Interviewer: The target is a DUF1822 family protein from Oscillatoriales, possibly just one domain: MEMKNMRSLLEKWANLEPQRCRYNSNETIEVLYKNQWHSVSQENPVRDGILIMALLEVGDERNYLYSIEKIPRPEANSDYDSEPQILVGVGMRDAWRSAEGENLASTVVELFLSEYLGCFARDN

The starting design is a 73-residue minibinder: SRSYAVVKAHARQLRRALLHYYRSGNMSEDDYERALAIVDEAERELLAGGVSRRQRRRRVDEVKRALFRLIRR

The predicted pose of the binder on its target:
Amino acid sequence: MEMKNMRSLLEKWANLEPQRCRYNSNETIEVLYKNQWHSVSQENPVRDGILIMALLEVGDERNYLYSIEKIPRPEANSDYDSEPQILVGVGMRDAWRSAEGENLASTVVELFLSEYLGCFARDN
Amino acid sequence: SRSYAVVKAHARQLRRALLHYYRSGNMSEDDYERALAIVDEAERELLAGGVSRRQRRRRVDEVKRALFRLIRR
């Protein structure tokens, strides 16, 4: 689910904004961060960090409001912990959207990217 | 409980967003105060207990939609 969903979002980004996200010759996907192209096709912690930093760079350039918050876990009960550990929110133009999750990278990247691409489609 | 912390986090983020839109000129003072009251009411309802994670998510989504109809572009 997460890998397939993220790949789909990256492909949409590359199709909509080739100046920031692009295919290379082997159908791998690269993103622009600090004016350098970085591969983001392989799932690993370095890729996740690059995607997060690239999306935050876009957010800063566009003056988006965003919050990333770790939610404390009660110490007394770890067996049935279905509550989220991460709450992420982003305020673009006319909406505040948020996502709950257990993993920082998947929660942040999927929310920010889907919201950014949604705003991009509306503006173009 | 675990839901307590999640509800508090949602309310905190909503209040920060509302303040931002108010200070940026995208909400009147009256709309800002009304929006804060909506968050306060929803927070009290969710903290009273007896709601599932799915019910909480639905209520938070309803609140977000109600609040952001008050924001001007």
């Amino acid at each position: 689910m997460e890998m397939k969903n993220m790949r789909s979002l990256l492909e949409k980004w590359a199709n909509l904004e080739p100046q920031r996200c692009r295919y290379n010759s082997n159908e791998t996907i690269e993103v622009l961060y600090k004016n350098q192209w970085h591969s983001v096709s392989q799932e690993n912690p370095v890729r996740d960090g690059i995607l997060i930093m690239a999306l935050l760079e876009v957010g800063d350039e566009r003056n988006y409001l965003y919050s990333i918050e770790k939610i404390p876990r009660p110490e007394a009960n770890s067996d049935y912990d279905s509550e989220p550990q991460i709450l992420v929110g982003v305020g673009m133009r006319d909406a505040w959207r948020s996502a709950e999750g257990e993993n920082l990278a998947s929660t942040v990247v999927e929310l920010f990217l889907s919201e950014y691409l949604g705003c991009f489609a509306r503006d173009n | 409980s675990r839901s307590y912390a999640v509800v508090k986090a949602h309310a905190r983020q909503l209040r920060r967003a509302l303040l931002h839109y108010y200070r940026s000129g995208n909400m009147s003072e009256d709309d800002y105060e009304r929006a804060l009251a909506i968050v306060d009411e929803a927070e009290r309802e969710l903290l009273a207990g007896g709601v599932s994670r799915r019910q909480r998510r639905r209520r938070v989504d309803e609140v977000k939609r109600a609040l952001f109809r008050l924001i001007r572009r």

How does it sit?

Designer: Its first and third helices lie against the target's strands and neighbouring loops, meeting exposed Leu65, Leu87 and Trp96 and acidic Glu69, Glu83 and Glu100. Every structure and change in binding here is computed, not measured. Each round alters the parent, the best design so far.

Interviewer: Suppose I introduce R57N in the third helix, where arginine only grazes the target's Glu100. What happens?

Designer: Predicted binding stays put. Asparagine grazes it too, while the binder's Arg56 gains a salt bridge there, possibly compensating. The parent stays.

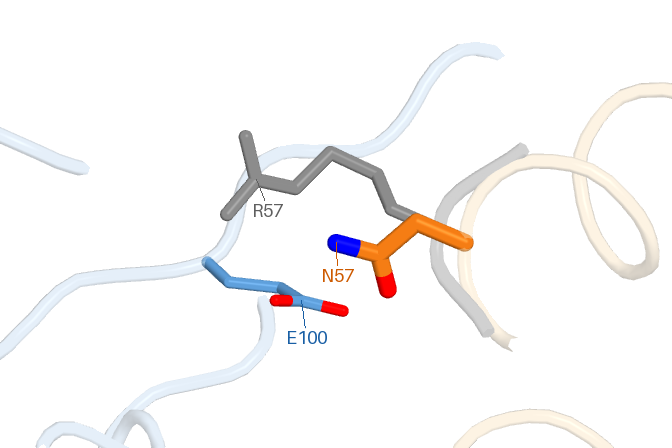
R57N beside the target's Glu100, with the old side chain gray, the new one orange and target residues blue. Here and below, any dashes link polar atoms that lie close in one sampled model; some don't hold up in repeat predictions, and the text doesn't count them.

Interviewer: In the first helix, Arg16 brushes the target's Leu65 and Ser67. Does R16G strengthen the hold?

Designer: No, modelled binding stays roughly level. Glycine makes no lasting contact, suggesting those light touches contribute little here. Arg16 remains.

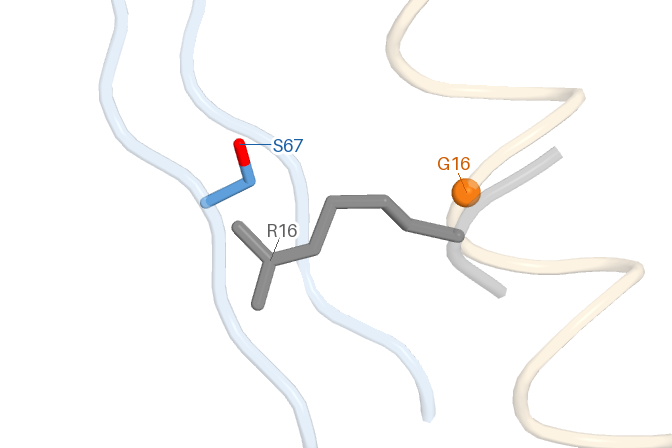
R16G with the target's Ser67.

Interviewer: The third helix's Lys64 rests on the target's Trp96 and hydrogen-bonds to its Ser98. Does K64L do anything?

Designer: Not really, it's predicted to be neutral and isn't kept. Leucine preserves the packing but cannot make that bond. The binder's Arg57 bonds to Ser98 instead, perhaps offsetting the loss.

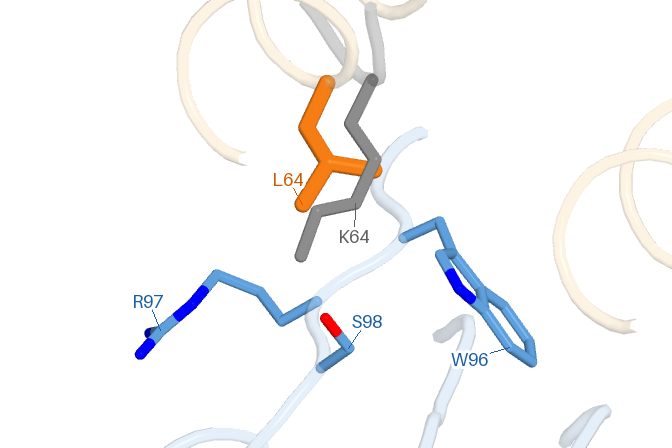
K64L with the target's Trp96, Arg97 and Ser98.

Interviewer: Should I prioritize L14D, where the first helix just reaches the target's Trp96?

Designer: No particular reason; computed binding is unchanged. Aspartate hydrogen-bonds to Trp96, but the binder's Lys64 loses its bond to Ser98, which may even things out. Leucine stays.

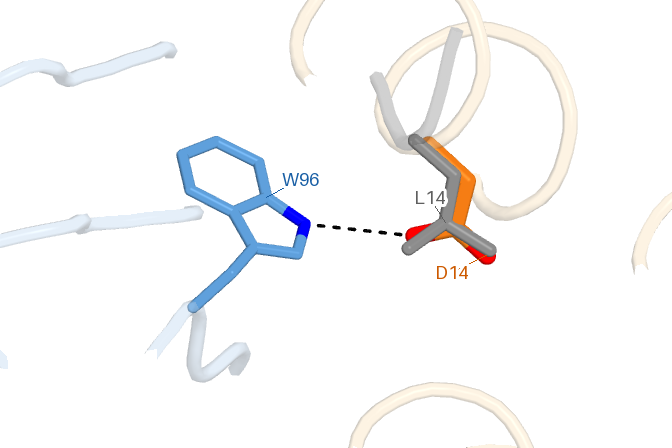
L14D with the target's Trp96.

Interviewer: In the first helix, Val6 sits against the target's Ile71, Glu83 and Pro84, and His20 against its Leu65. What happens with V6I and H20W together?

Designer: Predicted binding increases, making this the parent. Ile6 meets the target's Pro84 and Glu100, Trp20 covers Leu65, and the binder's Arg56 and Arg57 both pair with Glu100. Larger nonpolar side chains may fit more snugly, but neither swap can take the credit alone.

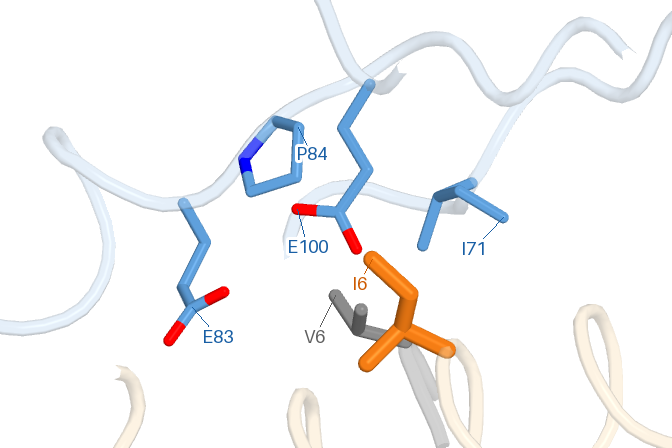
V6I with the target's Ile71, Glu83, Pro84 and Glu100.

Interviewer: Gln13, midway along that helix, nestles among the target's Ser67, Leu87 and Trp96, hydrogen-bonding to Glu69 and the Leu87 backbone. Does Q13M strengthen binding?

Designer: No, it's expected to weaken, so glutamine stays. Methionine keeps much of the packing and adds the target's Val88, but loses both hydrogen bonds. This spot probably needs a polar tip.

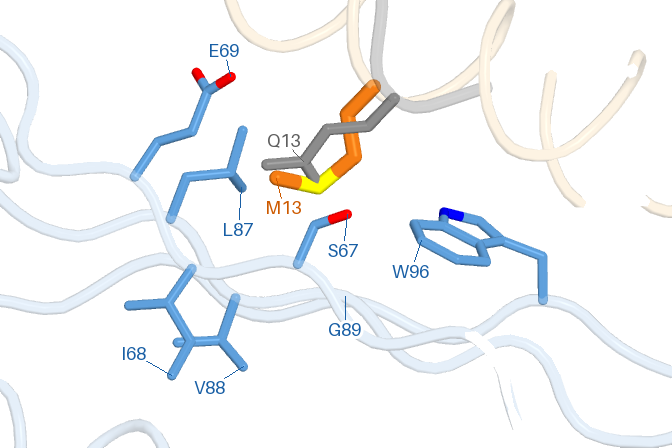
Q13M with target residues including Glu69, Leu87 and Trp96.

Interviewer: Ser24, late in the first helix, has no lasting target contact. Does S24R do anything?

Designer: Yes, it strengthens predicted binding and joins the parent. Arginine only skims the target's Asn63, which hardly explains the gain. Its positive charge may suit this generally acidic target.

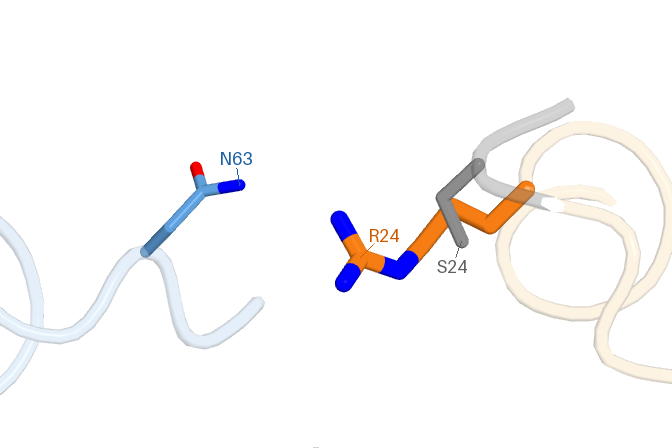
S24R with the target's Asn63.

Interviewer: Arg73, at the binder's tail, lightly touches the target's Arg93 and Asp94. Should I prioritize R73Y?

Designer: No, modelled binding falls, so arginine stays. Tyrosine lies against Asp94, while the binder's Leu14 loses its packing with Trp96. A ring may be a poorer neighbour for aspartate than a positive charge.

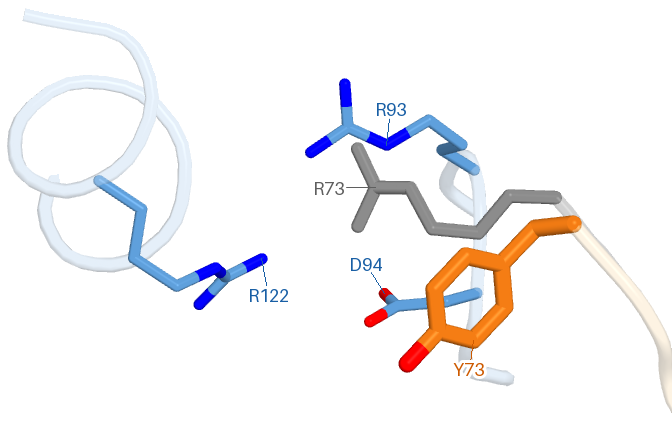
R73Y with the target's Arg93, Asp94 and Arg122.

Interviewer: The first helix's Arg12 forms a salt bridge with the target's Glu69. What if I introduce R12F?

Designer: Predicted binding drops sharply, and the binder has no reliable placement. Phenylalanine cannot pair with glutamate, so that bridge may be an anchor. Arg12 stays.

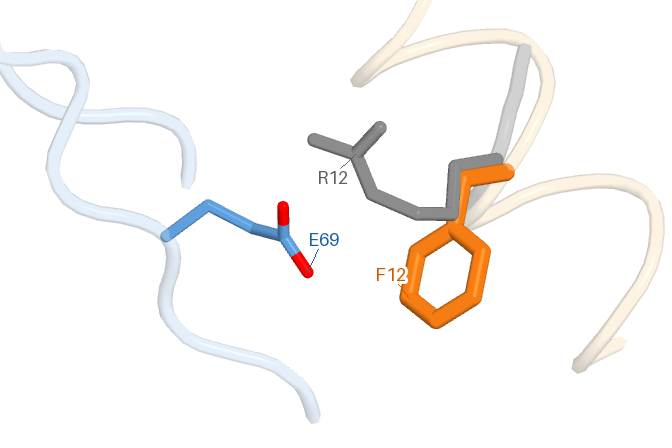
R12F with the target's Glu69.

Interviewer: Does R24Y tighten the hold, replacing the binder arginine that skims the target's Asn63?

Designer: No, computed binding is much weaker, and the parent stands. Tyrosine finds no stable partner, and the binder's Trp20 loses contact with the target's Tyr64. Lost charge may contribute, though the contacts don't account for so large a fall.

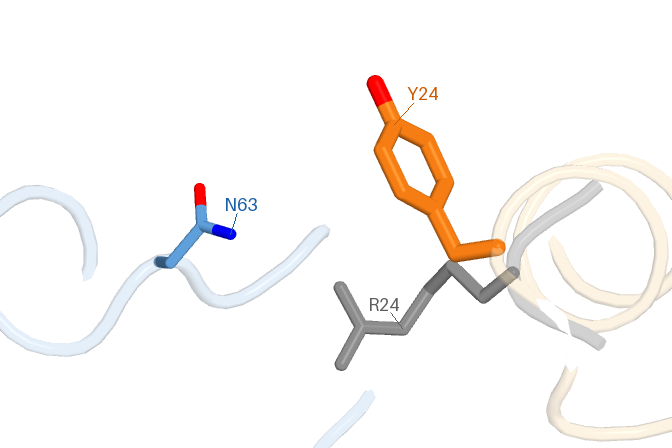
R24Y with the target's Asn63.

Interviewer: Does R12Q, at the binder's salt bridge to the target's Glu69, make any difference?

Designer: Yes, it greatly weakens predicted binding, leaving no trustworthy arrangement, and is dropped. Glutamine is polar but shorter and uncharged. With phenylalanine also faring badly, arginine's charge and reach seem to matter.

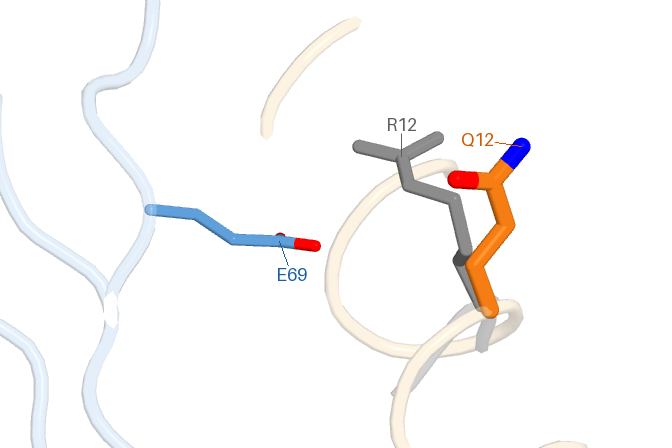
R12Q with the target's Glu69.

Interviewer: The first helix's Ala9 grazes the target's Glu69, Ile71 and Leu87; the third helix's Phe68 leans on its Ala95. Should I prioritize A9D with F68K?

Designer: No, expected binding falls steeply, with no dependable docking, so neither is kept. Aspartate might repel Glu69, and lysine might spoil a nonpolar contact. Either or both could be responsible.

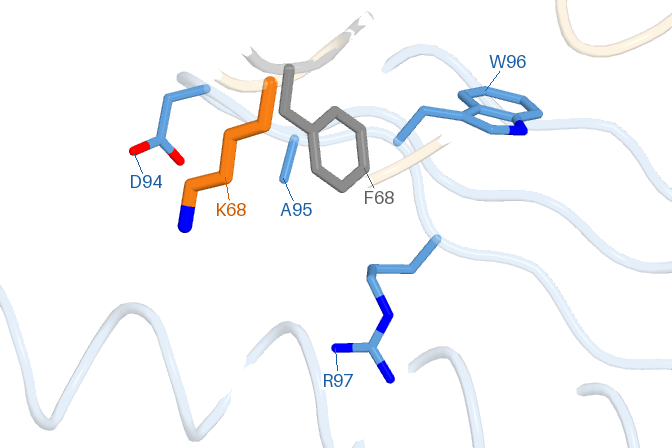
F68K with the target's Asp94, Ala95, Trp96 and Arg97.

Interviewer: What happens with Q13R, where the binder's glutamine bonds to the target's Glu69 and Leu87 backbone?

Designer: Predicted binding decreases greatly, and the binder's position becomes uncertain. Arginine could in principle pair with Glu69, but may be too bulky here. Neither it nor methionine seems to reproduce glutamine's bonding geometry, so Gln13 stays.

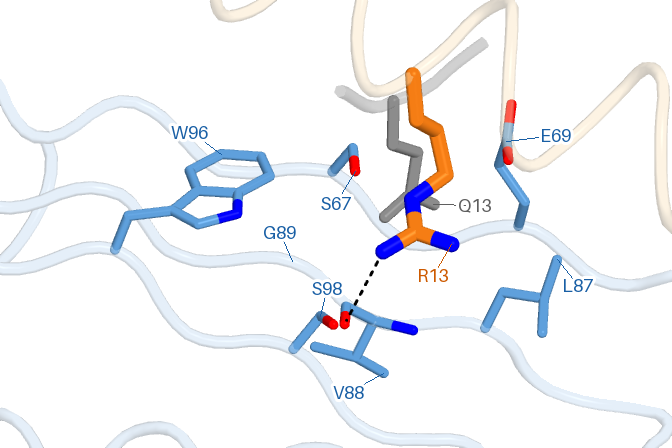
Q13R with target residues including Ser67, Glu69, Leu87 and Trp96.

Interviewer: The binder's Arg24 skims the target's Asn63, and its Arg56 pairs with the target's Glu100. Do R24D and R56K together strengthen binding?

Designer: No, it's predicted to be far weaker, so both arginines remain. Asp24 has no steady partner, and Lys56 pairs with the target's Glu83 instead. The binder's Ile6 loses Glu100, and its Trp20 loses the target's Tyr64. Charge reversal at 24 would fit the tyrosine result, but the swaps aren't separated.

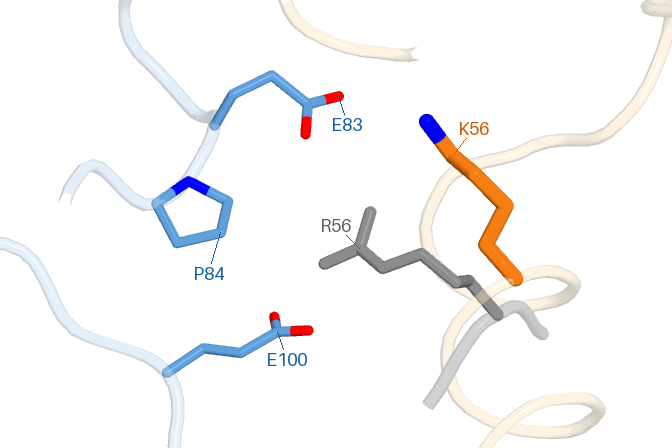
R56K with the target's Glu83, Pro84 and Glu100.

Interviewer: Does K64E do anything, given that the binder's lysine contacts the target's Trp96 and Ser98?

Designer: Yes, it greatly strengthens modelled binding and enters the parent. Glutamate packs against the target's Trp96 and Arg97 and hydrogen-bonds to both the side chain and backbone of Ser98, as does the binder's Arg57. Leucine was neutral, so removing lysine seems insufficient. Accepting hydrogen bonds beside positive Arg97 probably helps.

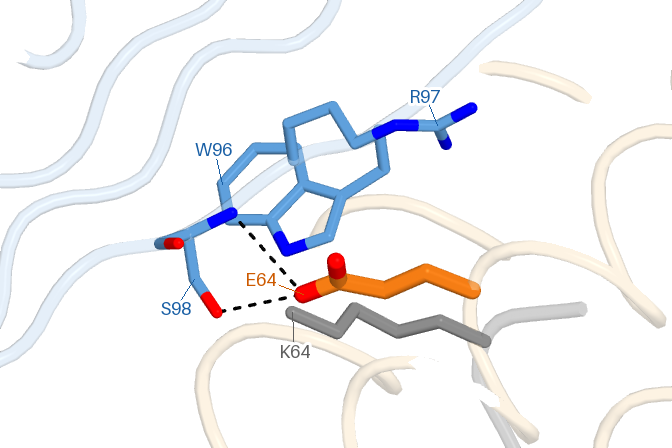
K64E with the target's Trp96, Arg97 and Ser98.

Interviewer: The binder's Trp20 now spans the target's Tyr64, Leu65 and Gly91. Should I prioritize W20L?

Designer: No particular reason; predicted binding is about the same, so tryptophan stays. Leucine retains only Leu65, but the binder's Tyr21 joins it there and Arg24 hydrogen-bonds to the target's Asn63. Neighbours apparently compensate for the smaller side chain.

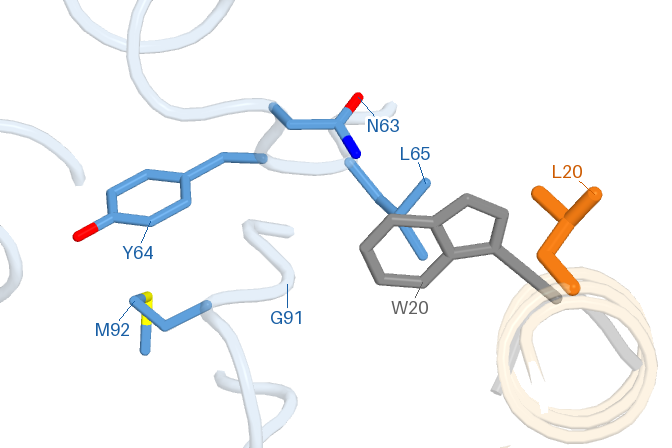
W20L with target residues including Asn63, Tyr64, Leu65 and Gly91.

Interviewer: Which design comes out best?

Designer: The one carrying V6I, H20W, S24R and K64E, with a confidently modelled interface and far better predicted binding than the start: SRSYAIVKAHARQLRRALLWYYRRGNMSEDDYERALAIVDEAERELLAGGVSRRQRRRRVDEVERALFRLIRR

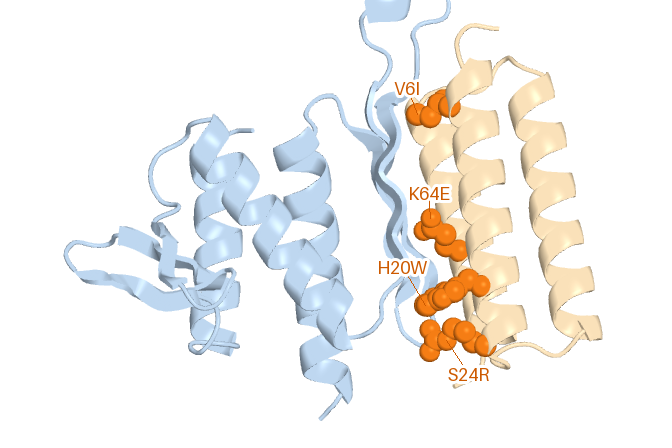
The final complex, with the target pale blue, the binder pale orange and side chains that differ from the start as orange spheres.

Interviewer: So what does this target want from a binder?

Designer: The predictions favor arginine at binder position 12 and glutamine at 13, both engaging the target's Glu69, and glutamate at 64 bonding to its Ser98 beside Trp96 and Arg97. Arginine is also preferred at 24, for less clear reasons, and over tyrosine at 73. Nonpolar packing accompanies these: isoleucine at 6 near the target's Pro84, and tryptophan or leucine at 20 over its Leu65. Binder positions 14, 16 and 57 tolerated the swaps tried.

The predictions argue against uncharged replacements at 12, methionine or arginine at 13, and tyrosine at 24, and against the pairs A9D with F68K and R24D with R56K. Charge seems best matched locally: positive toward the target's glutamates, negative beside its Arg97.